User: A phenylalanine sits beside a proline, between the two active-site cysteines of my target, a bacterial glutaredoxin domain-containing protein. I have an 80-residue minibinder for that surface.

Target: MIEIYGKENCPFCDRAKELCEQSGYEYNYNQLDVDFNRDELLELFPDAKTFPQITVGGEYIGGYQQFDEWHNTDWNEK

Starting binder: SEQERQERRLIELVLREIDREVSRPEIKRRLMEIAVELVRESFENMEVYPGAEVVLSPSEFLEFFEWVMRKIREERAKLQ

Co-folded model of the target and the binder:
Amino acid sequence: MIEIYGKENCPFCDRAKELCEQSGYEYNYNQLDVDFNRDELLELFPDAKTFPQITVGGEYIGGYQQFDEWHNTDWNEK
Amino acid sequence: SEQERQERRLIELVLREIDREVSRPEIKRRLMEIAVELVRESFENMEVYPGAEVVLSPSEFLEFFEWVMRKIREERAKLQ
Repeated sequence: MIEIYGKENCPFCDRAKELCEQSGYEYNYNQLDVDFNRDELLELFPDAKTFPQITVGGEYIGGYQQFDEWHNTDWNEK
Repeated sequence: SEQERQERRLIELVLREIDREVSRPEIKRRLMEIAVELVRESFENMEVYPGAEVVLSPSEFLEFFEWVMRKIREERAKLQ
């Protein structure tokens, strides 16, 4: 299960959702100030600087760039 | 800052593209206003906290540009 932690009008939050939808990945989208606040995010991910922040199967992957790399890794290549 | 430079560069490119795509002056002006606000707001929205500088790689910059243009085209459809 993929968890995306994002914000409104966030380009790479939209891109992360699109990647999931185009790839057929099941995901939950968690919205800042709806599902979590900034303090909670930094408690979960102390080094977060940018949105989105993403976990896969409970494992922290990072932001959009790391998620895109995860998508293109061995489990998705061959 | 680099974020400010990338912001200005992105705005320049988006406004140039709107100028190319849109011929009706009133629509063009409105979309250019929306685009400037959208780019500035979007850079801010990527920051988890104040002072977290956002610096885009070349590929991220292109993806952001494409994202902005998609939003602008959606706004254009609403105006017509």

How do they meet?

Reply: The binder's second and third helices lie against target Pro11 and Phe12, while the loop between them reaches target Lys49 and its neighbours. Every structure and effect on binding described here is computed, not measured. Each variant is compared with the working design, meaning the best so far.

User: Should Arg76Tyr bind worse than the starting design?

Reply: Binder Arg76, in the third helix, has no lasting contact with the target. The variant is predicted to bind about the same. Tyrosine makes no steady contact either, probably because it sits too far away, and the change is not kept.

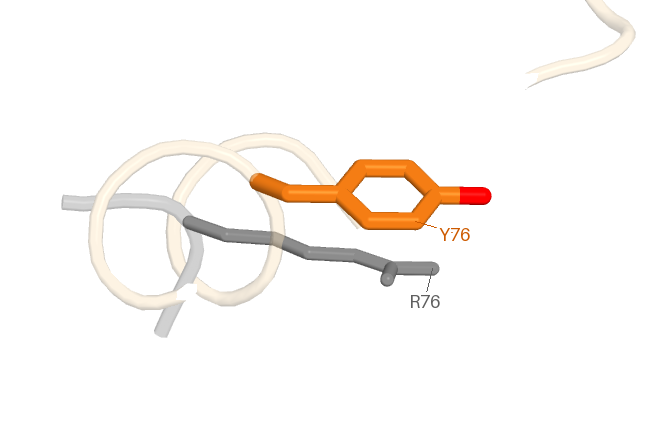
Arg76Tyr, with the old side chain gray and the new one orange; target residues, blue in close-ups, are too distant to appear. Throughout, dashed lines are the polar contacts of just the one model drawn; the discussion ignores those that don't recur across predictions.

User: What does Glu41Asp/Glu60Val/Glu63Ala do to the interaction?

Reply: In the binder's helices, Glu41 grazes target Asn9, Glu60 rests on target Phe12, and Glu63 forms a salt bridge with target Arg15 and a hydrogen bond with Tyr64. The changes loosen the predicted interaction. No reliable bound arrangement emerges, so contacts cannot show which is responsible.

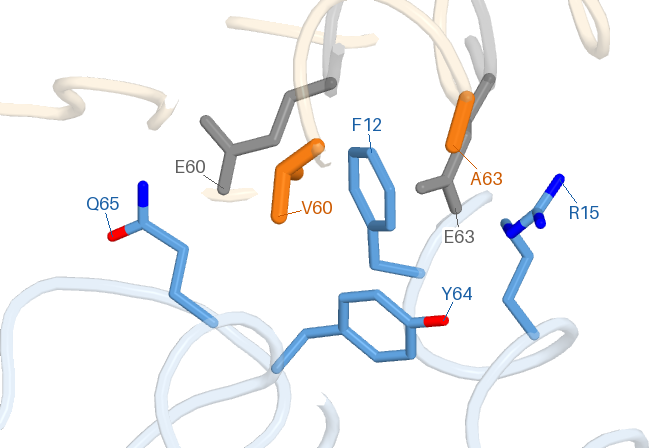
Glu60Val and Glu63Ala with target Phe12, Arg15, Tyr64 and Gln65.

User: Does Arg70Met enhance binding?

Reply: Binder Arg70, in the third helix, forms a salt bridge with target Glu18. Predicted binding is essentially unaltered, so arginine stays. Methionine finds no steady partner, which suggests the bridge contributes little, as is common for charge pairs exposed to water.

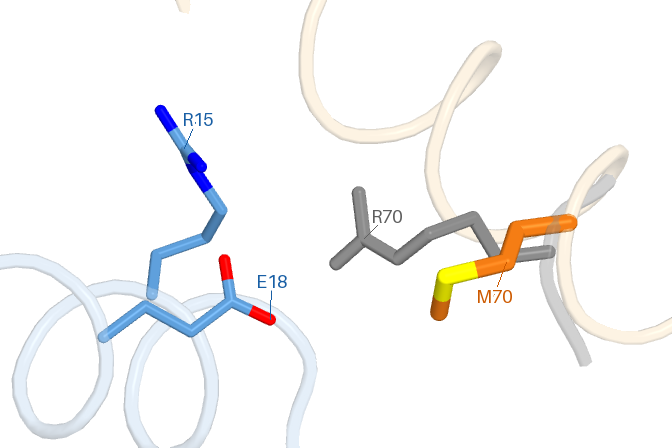
Arg70Met with target Arg15 and Glu18.

User: Should Val48Phe/Tyr49Pro bind worse than the working design?

Reply: In the binder's loop, Val48 nestles among target Leu41, Leu42 and Ala48 through Phe51, its backbone hydrogen-bonding to Arg38 and Lys49. Binder Tyr49 leans on target Lys49. Predicted binding is far worse, with no dependable placement. Phenylalanine may crowd the pocket, or proline may distort the loop's backbone.

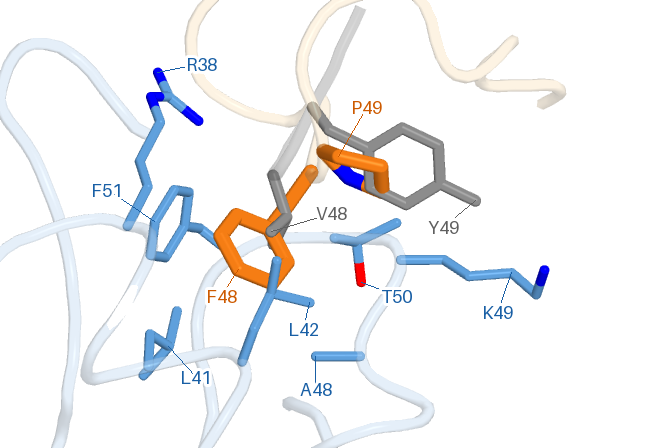
Val48Phe/Tyr49Pro with target Arg38, Leu41, Leu42 and Ala48 through Phe51.

User: Say what Val48Ser does to the interaction.

Reply: This replaces the same pocket-filling valine, and it loosens the modelled interaction. The binder's placement is uncertain, but a small polar serine is probably a poor match for the target's leucines and phenylalanine there.

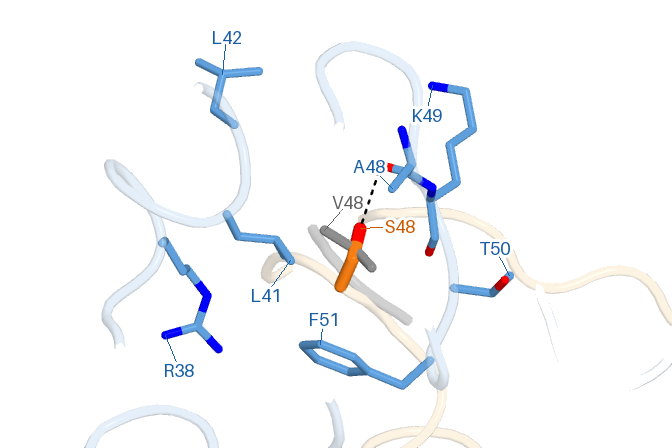
Val48Ser with target Arg38, Leu41, Leu42 and Ala48 through Phe51.

User: Does Met46Leu/Glu63Leu enhance binding?

Reply: Binder Met46, in the second helix, touches target Pro11 and Phe12 and shares a backbone hydrogen bond with Phe51. Binder Glu63 pairs with target Arg15 and Tyr64. The variant enhances predicted binding and becomes the working design. Leu46 retains the Phe12 contact and backbone bond, while Leu63 lies against target Tyr64. Nonpolar packing may serve better than the salt bridge, though neither change is isolated.

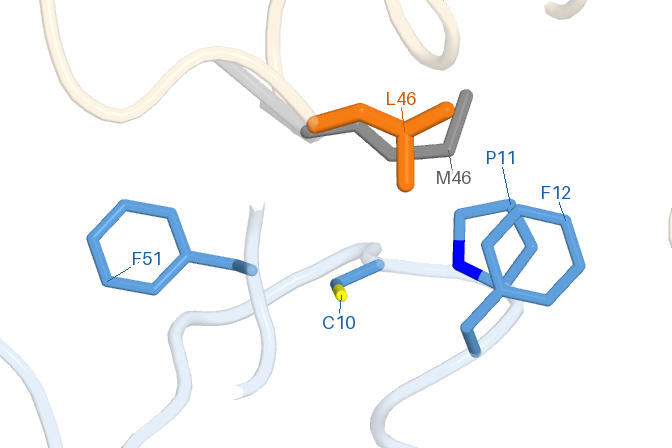
Met46Leu with target Cys10, Pro11, Phe12 and Phe51.

User: Would you expect Leu46His/Ala52Trp to bind worse?

Reply: Binder Leu46 meets target Phe12, and Ala52, in the binder's loop, meets target Lys49. Yes, predicted binding is worse. Histidine adds target Thr50 and tryptophan keeps Lys49, but nearby contacts shift, and binder Leu56 loses target Phe12. Either histidine's polarity or tryptophan's bulk could be unsettling the fit.

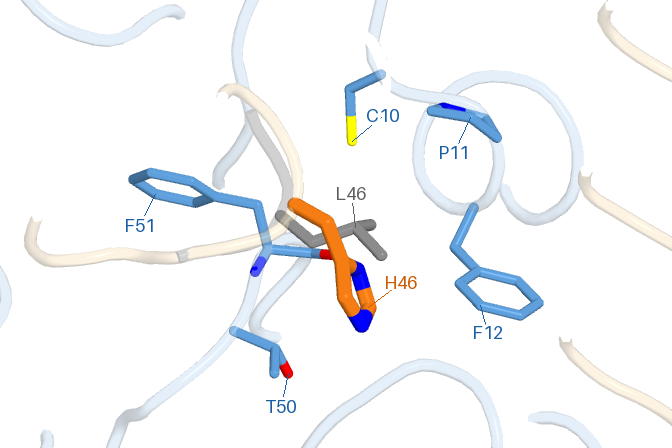
Leu46His with target Cys10, Pro11, Phe12, Thr50 and Phe51.

User: What does Glu47Lys/Ala52Tyr do?

Reply: In the binder's loop, Glu47 only brushes target Lys49 and Phe51, while Ala52 touches Lys49. The pair tightens the predicted interaction and is carried forward. Lys47 remains peripheral, but Tyr52 spans target Lys49 and Thr50. The ring's broader surface may help, although the charge reversal could also contribute.

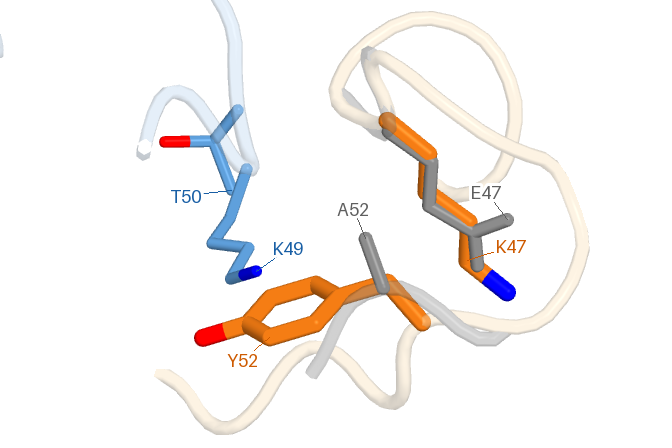
Glu47Lys/Ala52Tyr with target Lys49 and Thr50.

User: Does Leu46Met/Leu56Met enhance binding?

Reply: Binder Leu46 now covers target Pro11 and Phe12, and Leu56, in the binder's loop, also touches Phe12. No, the variant reduces predicted binding. The methionines keep the same partners, so contacts do not explain the loss; their flexible side chains might cost more to hold still.

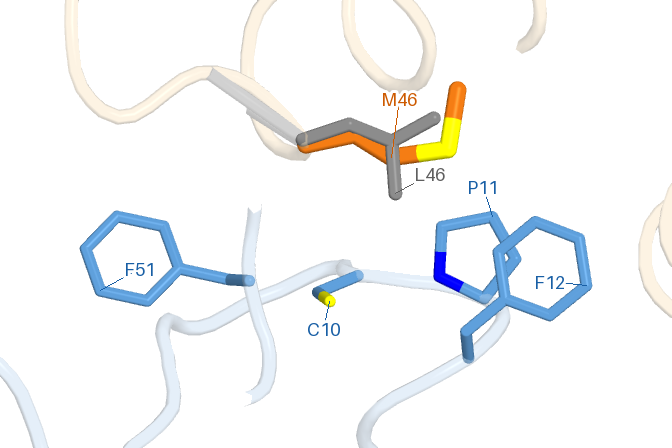
Leu46Met with target Cys10, Pro11, Phe12 and Phe51.

User: Should Ser42Ala bind worse than the working design?

Reply: Binder Ser42, in the second helix, sits against target Pro11. No, the variant is expected to bind better, and it is kept. Alanine holds that contact, although binder Tyr49 leaves target Lys49. A methyl group probably suits proline's nonpolar ring better than a hydroxyl does.

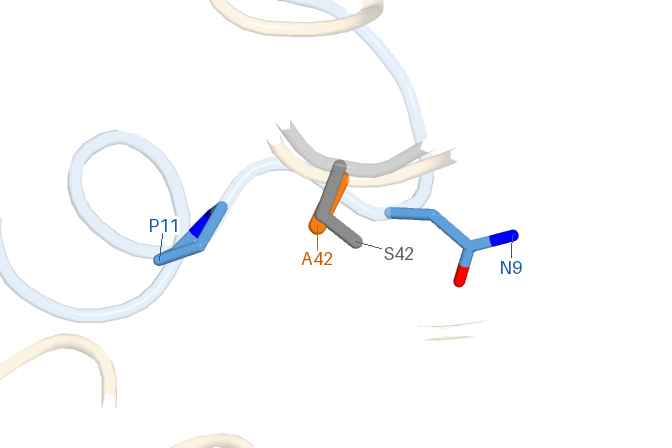
Ser42Ala with target Asn9 and Pro11.

User: Say what Val48Leu does.

Reply: Binder Val48 currently touches target Arg38, Leu41 and Ala48 through Phe51. The change loosens the computed interaction. Leucine reaches target Leu42 and gains a backbone bond to Arg38 but loses Thr50, while binder Tyr49 returns to target Lys49. These exchanges offer no clear explanation; perhaps the larger residue fits awkwardly in this version of the loop.

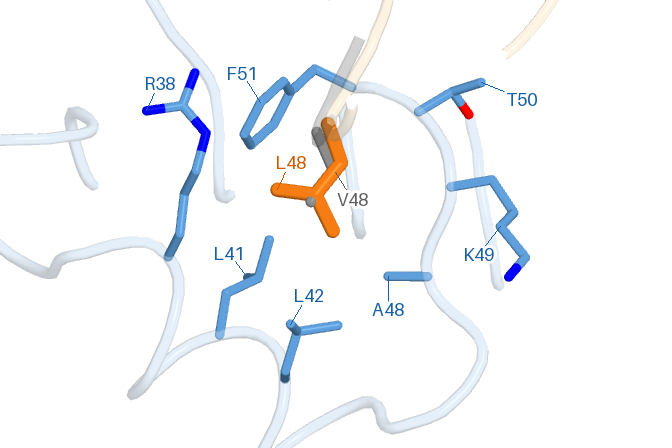
Val48Leu with target Arg38, Leu41, Leu42 and Ala48 through Phe51.

User: Does Tyr49Val enhance binding?

Reply: Binder Tyr49 rests on target Leu42 in the working design. Predicted binding is about the same, so the change is not adopted. Valine contacts target Lys49 instead, binder Lys47 gains a backbone bond to target Arg38, and binder Val48 reaches target Leu42. Those gains may offset the lost ring.

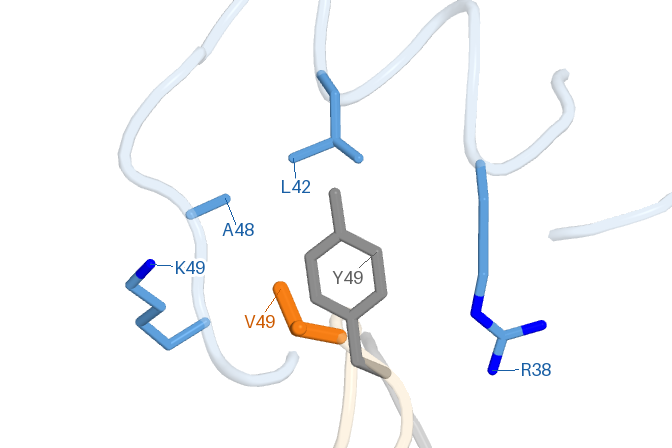
Tyr49Val with target Arg38, Leu42, Ala48 and Lys49.

User: Should Val48Leu/Ser57Thr bind worse?

Reply: Binder Val48 occupies the pocket, while Ser57, further along the loop, has no stable target partner. Yes, modelled binding is worse. Leucine again trades target Thr50 for Leu42, and threonine stays unengaged, so the leucine is the likelier cause.

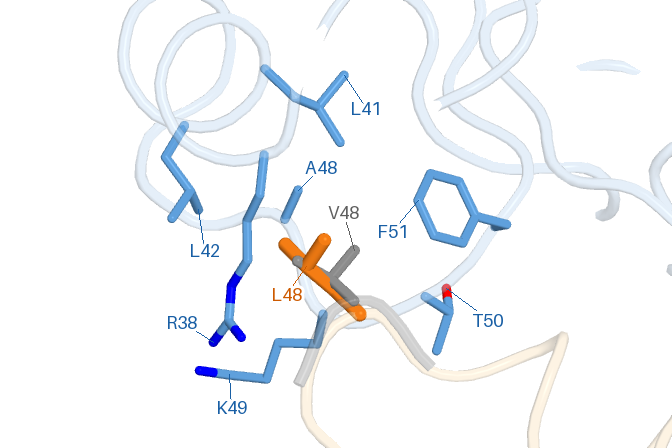
Val48Leu with target Arg38, Leu41, Leu42 and Ala48 through Phe51.

User: What does Val48Leu/Tyr49Val/Arg76Tyr do to the interaction?

Reply: On the binder, Val48 sits in the pocket, Tyr49 touches target Leu42, and Arg76 lies outside the interface. Together the changes tighten the predicted interaction, giving a new working design. Leu48 now reaches both target Leu42 and Thr50, Val49 adds a backbone hydrogen bond with target Lys49, and the backbones of binder Lys47 and Leu48 bond to target Arg38. Tyr76 remains unengaged. None of these changes helps alone, so the smaller neighbour plausibly lets leucine settle into the pocket.

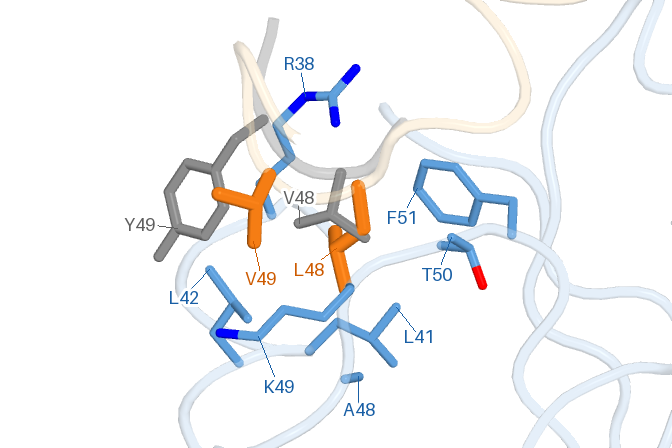
Val48Leu and Tyr49Val with target Arg38, Leu41, Leu42 and Ala48 through Phe51.

User: Does Leu46Phe/Val49Gln/Trp67His enhance binding?

Reply: Binder Leu46 covers target Pro11 and Phe12, and binder Val49 bonds to target Lys49. Trp67, in the binder's third helix, spans target Asn9 through Pro11 and hydrogen-bonds to Asp14. No, predicted binding falls sharply. Phenylalanine adds target Thr50, but glutamine loses the backbone bond and histidine retains only Pro11. Binder Ala42, Asn45 and Lys47 lose contacts too. Both the loop and the helices seem disturbed, and no single change can be blamed.

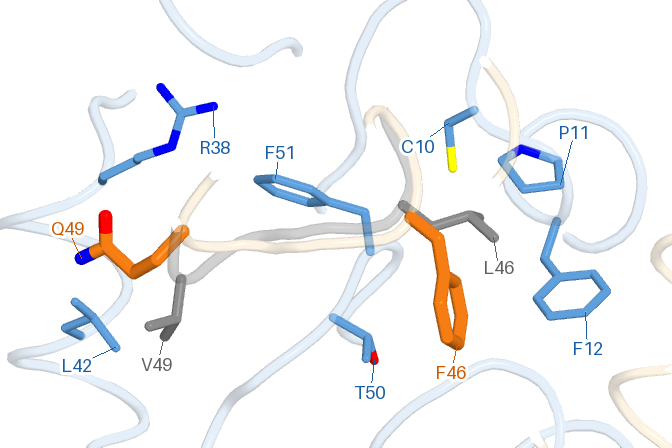
Leu46Phe and Val49Gln with target Pro11, Phe12, Arg38, Leu42 and Thr50.

User: Should Val49Ile/Leu63Ile bind worse?

Reply: Binder Val49 lies along target Lys49, and binder Leu63 now touches target Phe12, Arg15 and Tyr64. No, predicted binding is about the same, and the working design stands. Both isoleucines preserve those contacts; Ile49 adds target Leu42, while binder Leu46 loses target Pro11. Similar branched, nonpolar side chains appear to be tolerated.

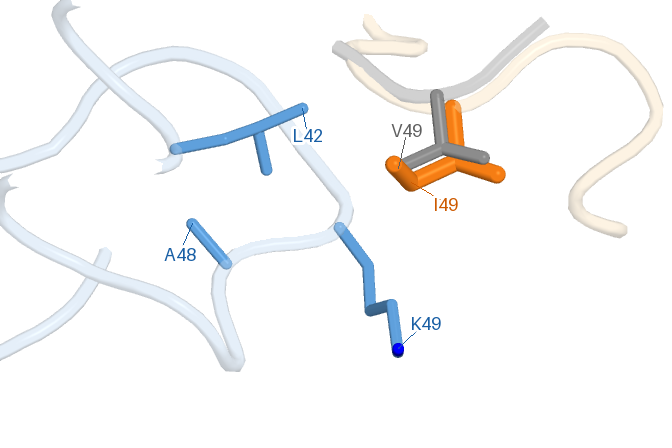
Val49Ile with target Leu42, Ala48 and Lys49.

User: Say what Leu46Met/Leu48Val does.

Reply: Binder Leu46 rests on target Pro11 and Phe12, and binder Leu48 fills the pocket. Restoring the original residues loosens the predicted interaction. Methionine keeps its partners, but valine no longer packs against target Arg38, and binder Phe64 loses target Phe12. Poorer packing at either site could account for it.

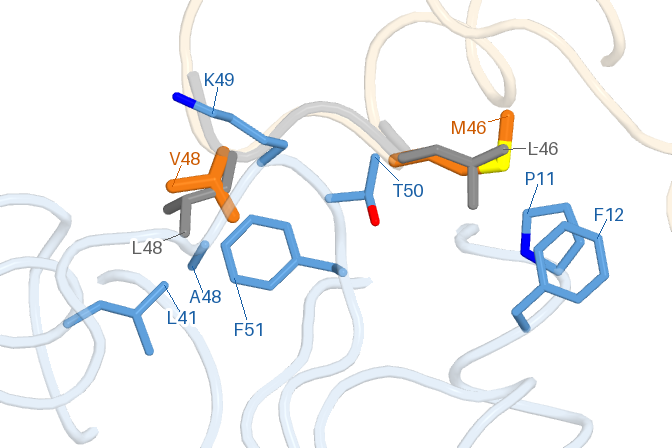
Leu46Met/Leu48Val with target Pro11, Phe12, Leu41 and Ala48 through Phe51.

User: Does Leu46Met/Tyr52Ala enhance binding?

Reply: Binder Leu46 touches target Pro11 and Phe12, while binder Tyr52 covers target Lys49 and Thr50. No, it greatly reduces predicted binding. Methionine again keeps its contacts and binder Phe64 again loses target Phe12, while alanine scarcely reaches Lys49. The drop exceeds those of the other Leu46Met variants, suggesting that the tyrosine matters, though it is never changed alone.

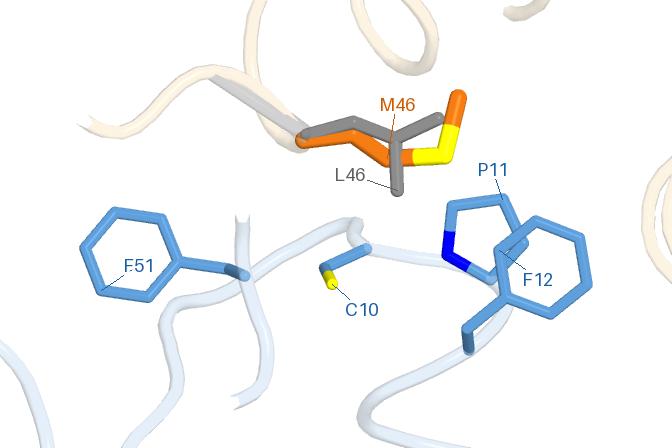
Leu46Met with target Cys10, Pro11, Phe12 and Phe51.

User: Which design is best overall?

Reply: The one carrying Ser42Ala/Met46Leu/Glu47Lys/Val48Leu/Tyr49Val/Ala52Tyr/Glu63Leu/Arg76Tyr. It is predicted to bind far better than the start, with a confidently modelled interface.

Its sequence: SEQERQERRLIELVLREIDREVSRPEIKRRLMEIAVELVREAFENLKLVPGYEVVLSPSEFLLFFEWVMRKIREEYAKLQ

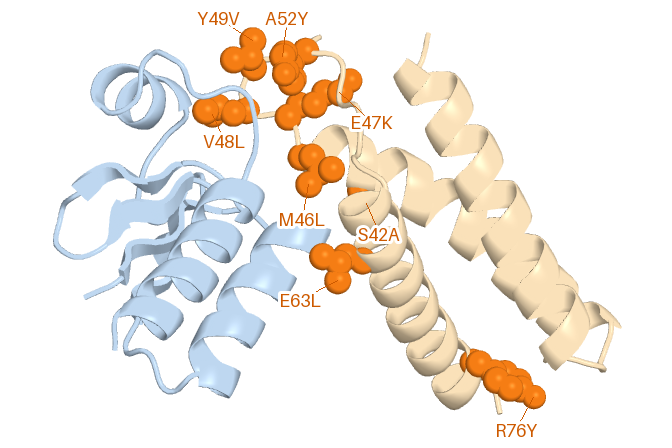
The final complex, with the target pale blue, the binder pale orange and side chains that differ from the start as orange spheres.

User: What does this target want from a binder?

Reply: The predictions favor close nonpolar packing around target Pro11, Phe12 and Tyr64. On the binder, that means alanine at 42, leucine at 46 and 56, and leucine or isoleucine at 63, supported by Phe64 and Trp67. Binder Asn45 supplies hydrogen bonds to target Lys7 through Asn9, though its importance is untested, while the salt bridge from binder Arg70 appears dispensable.

In the binder's loop, they favor backbone bonds to target Arg38 and Lys49, leucine at 48 paired with valine or isoleucine at 49, and tyrosine at 52. They argue against serine at 48, or leucine there while tyrosine remains at 49. With less certainty, because the changes come in groups, they also disfavor methionine, histidine or phenylalanine at 46, phenylalanine at 48, proline or glutamine at 49, and shrinking the aromatic side chains at 52 and 67.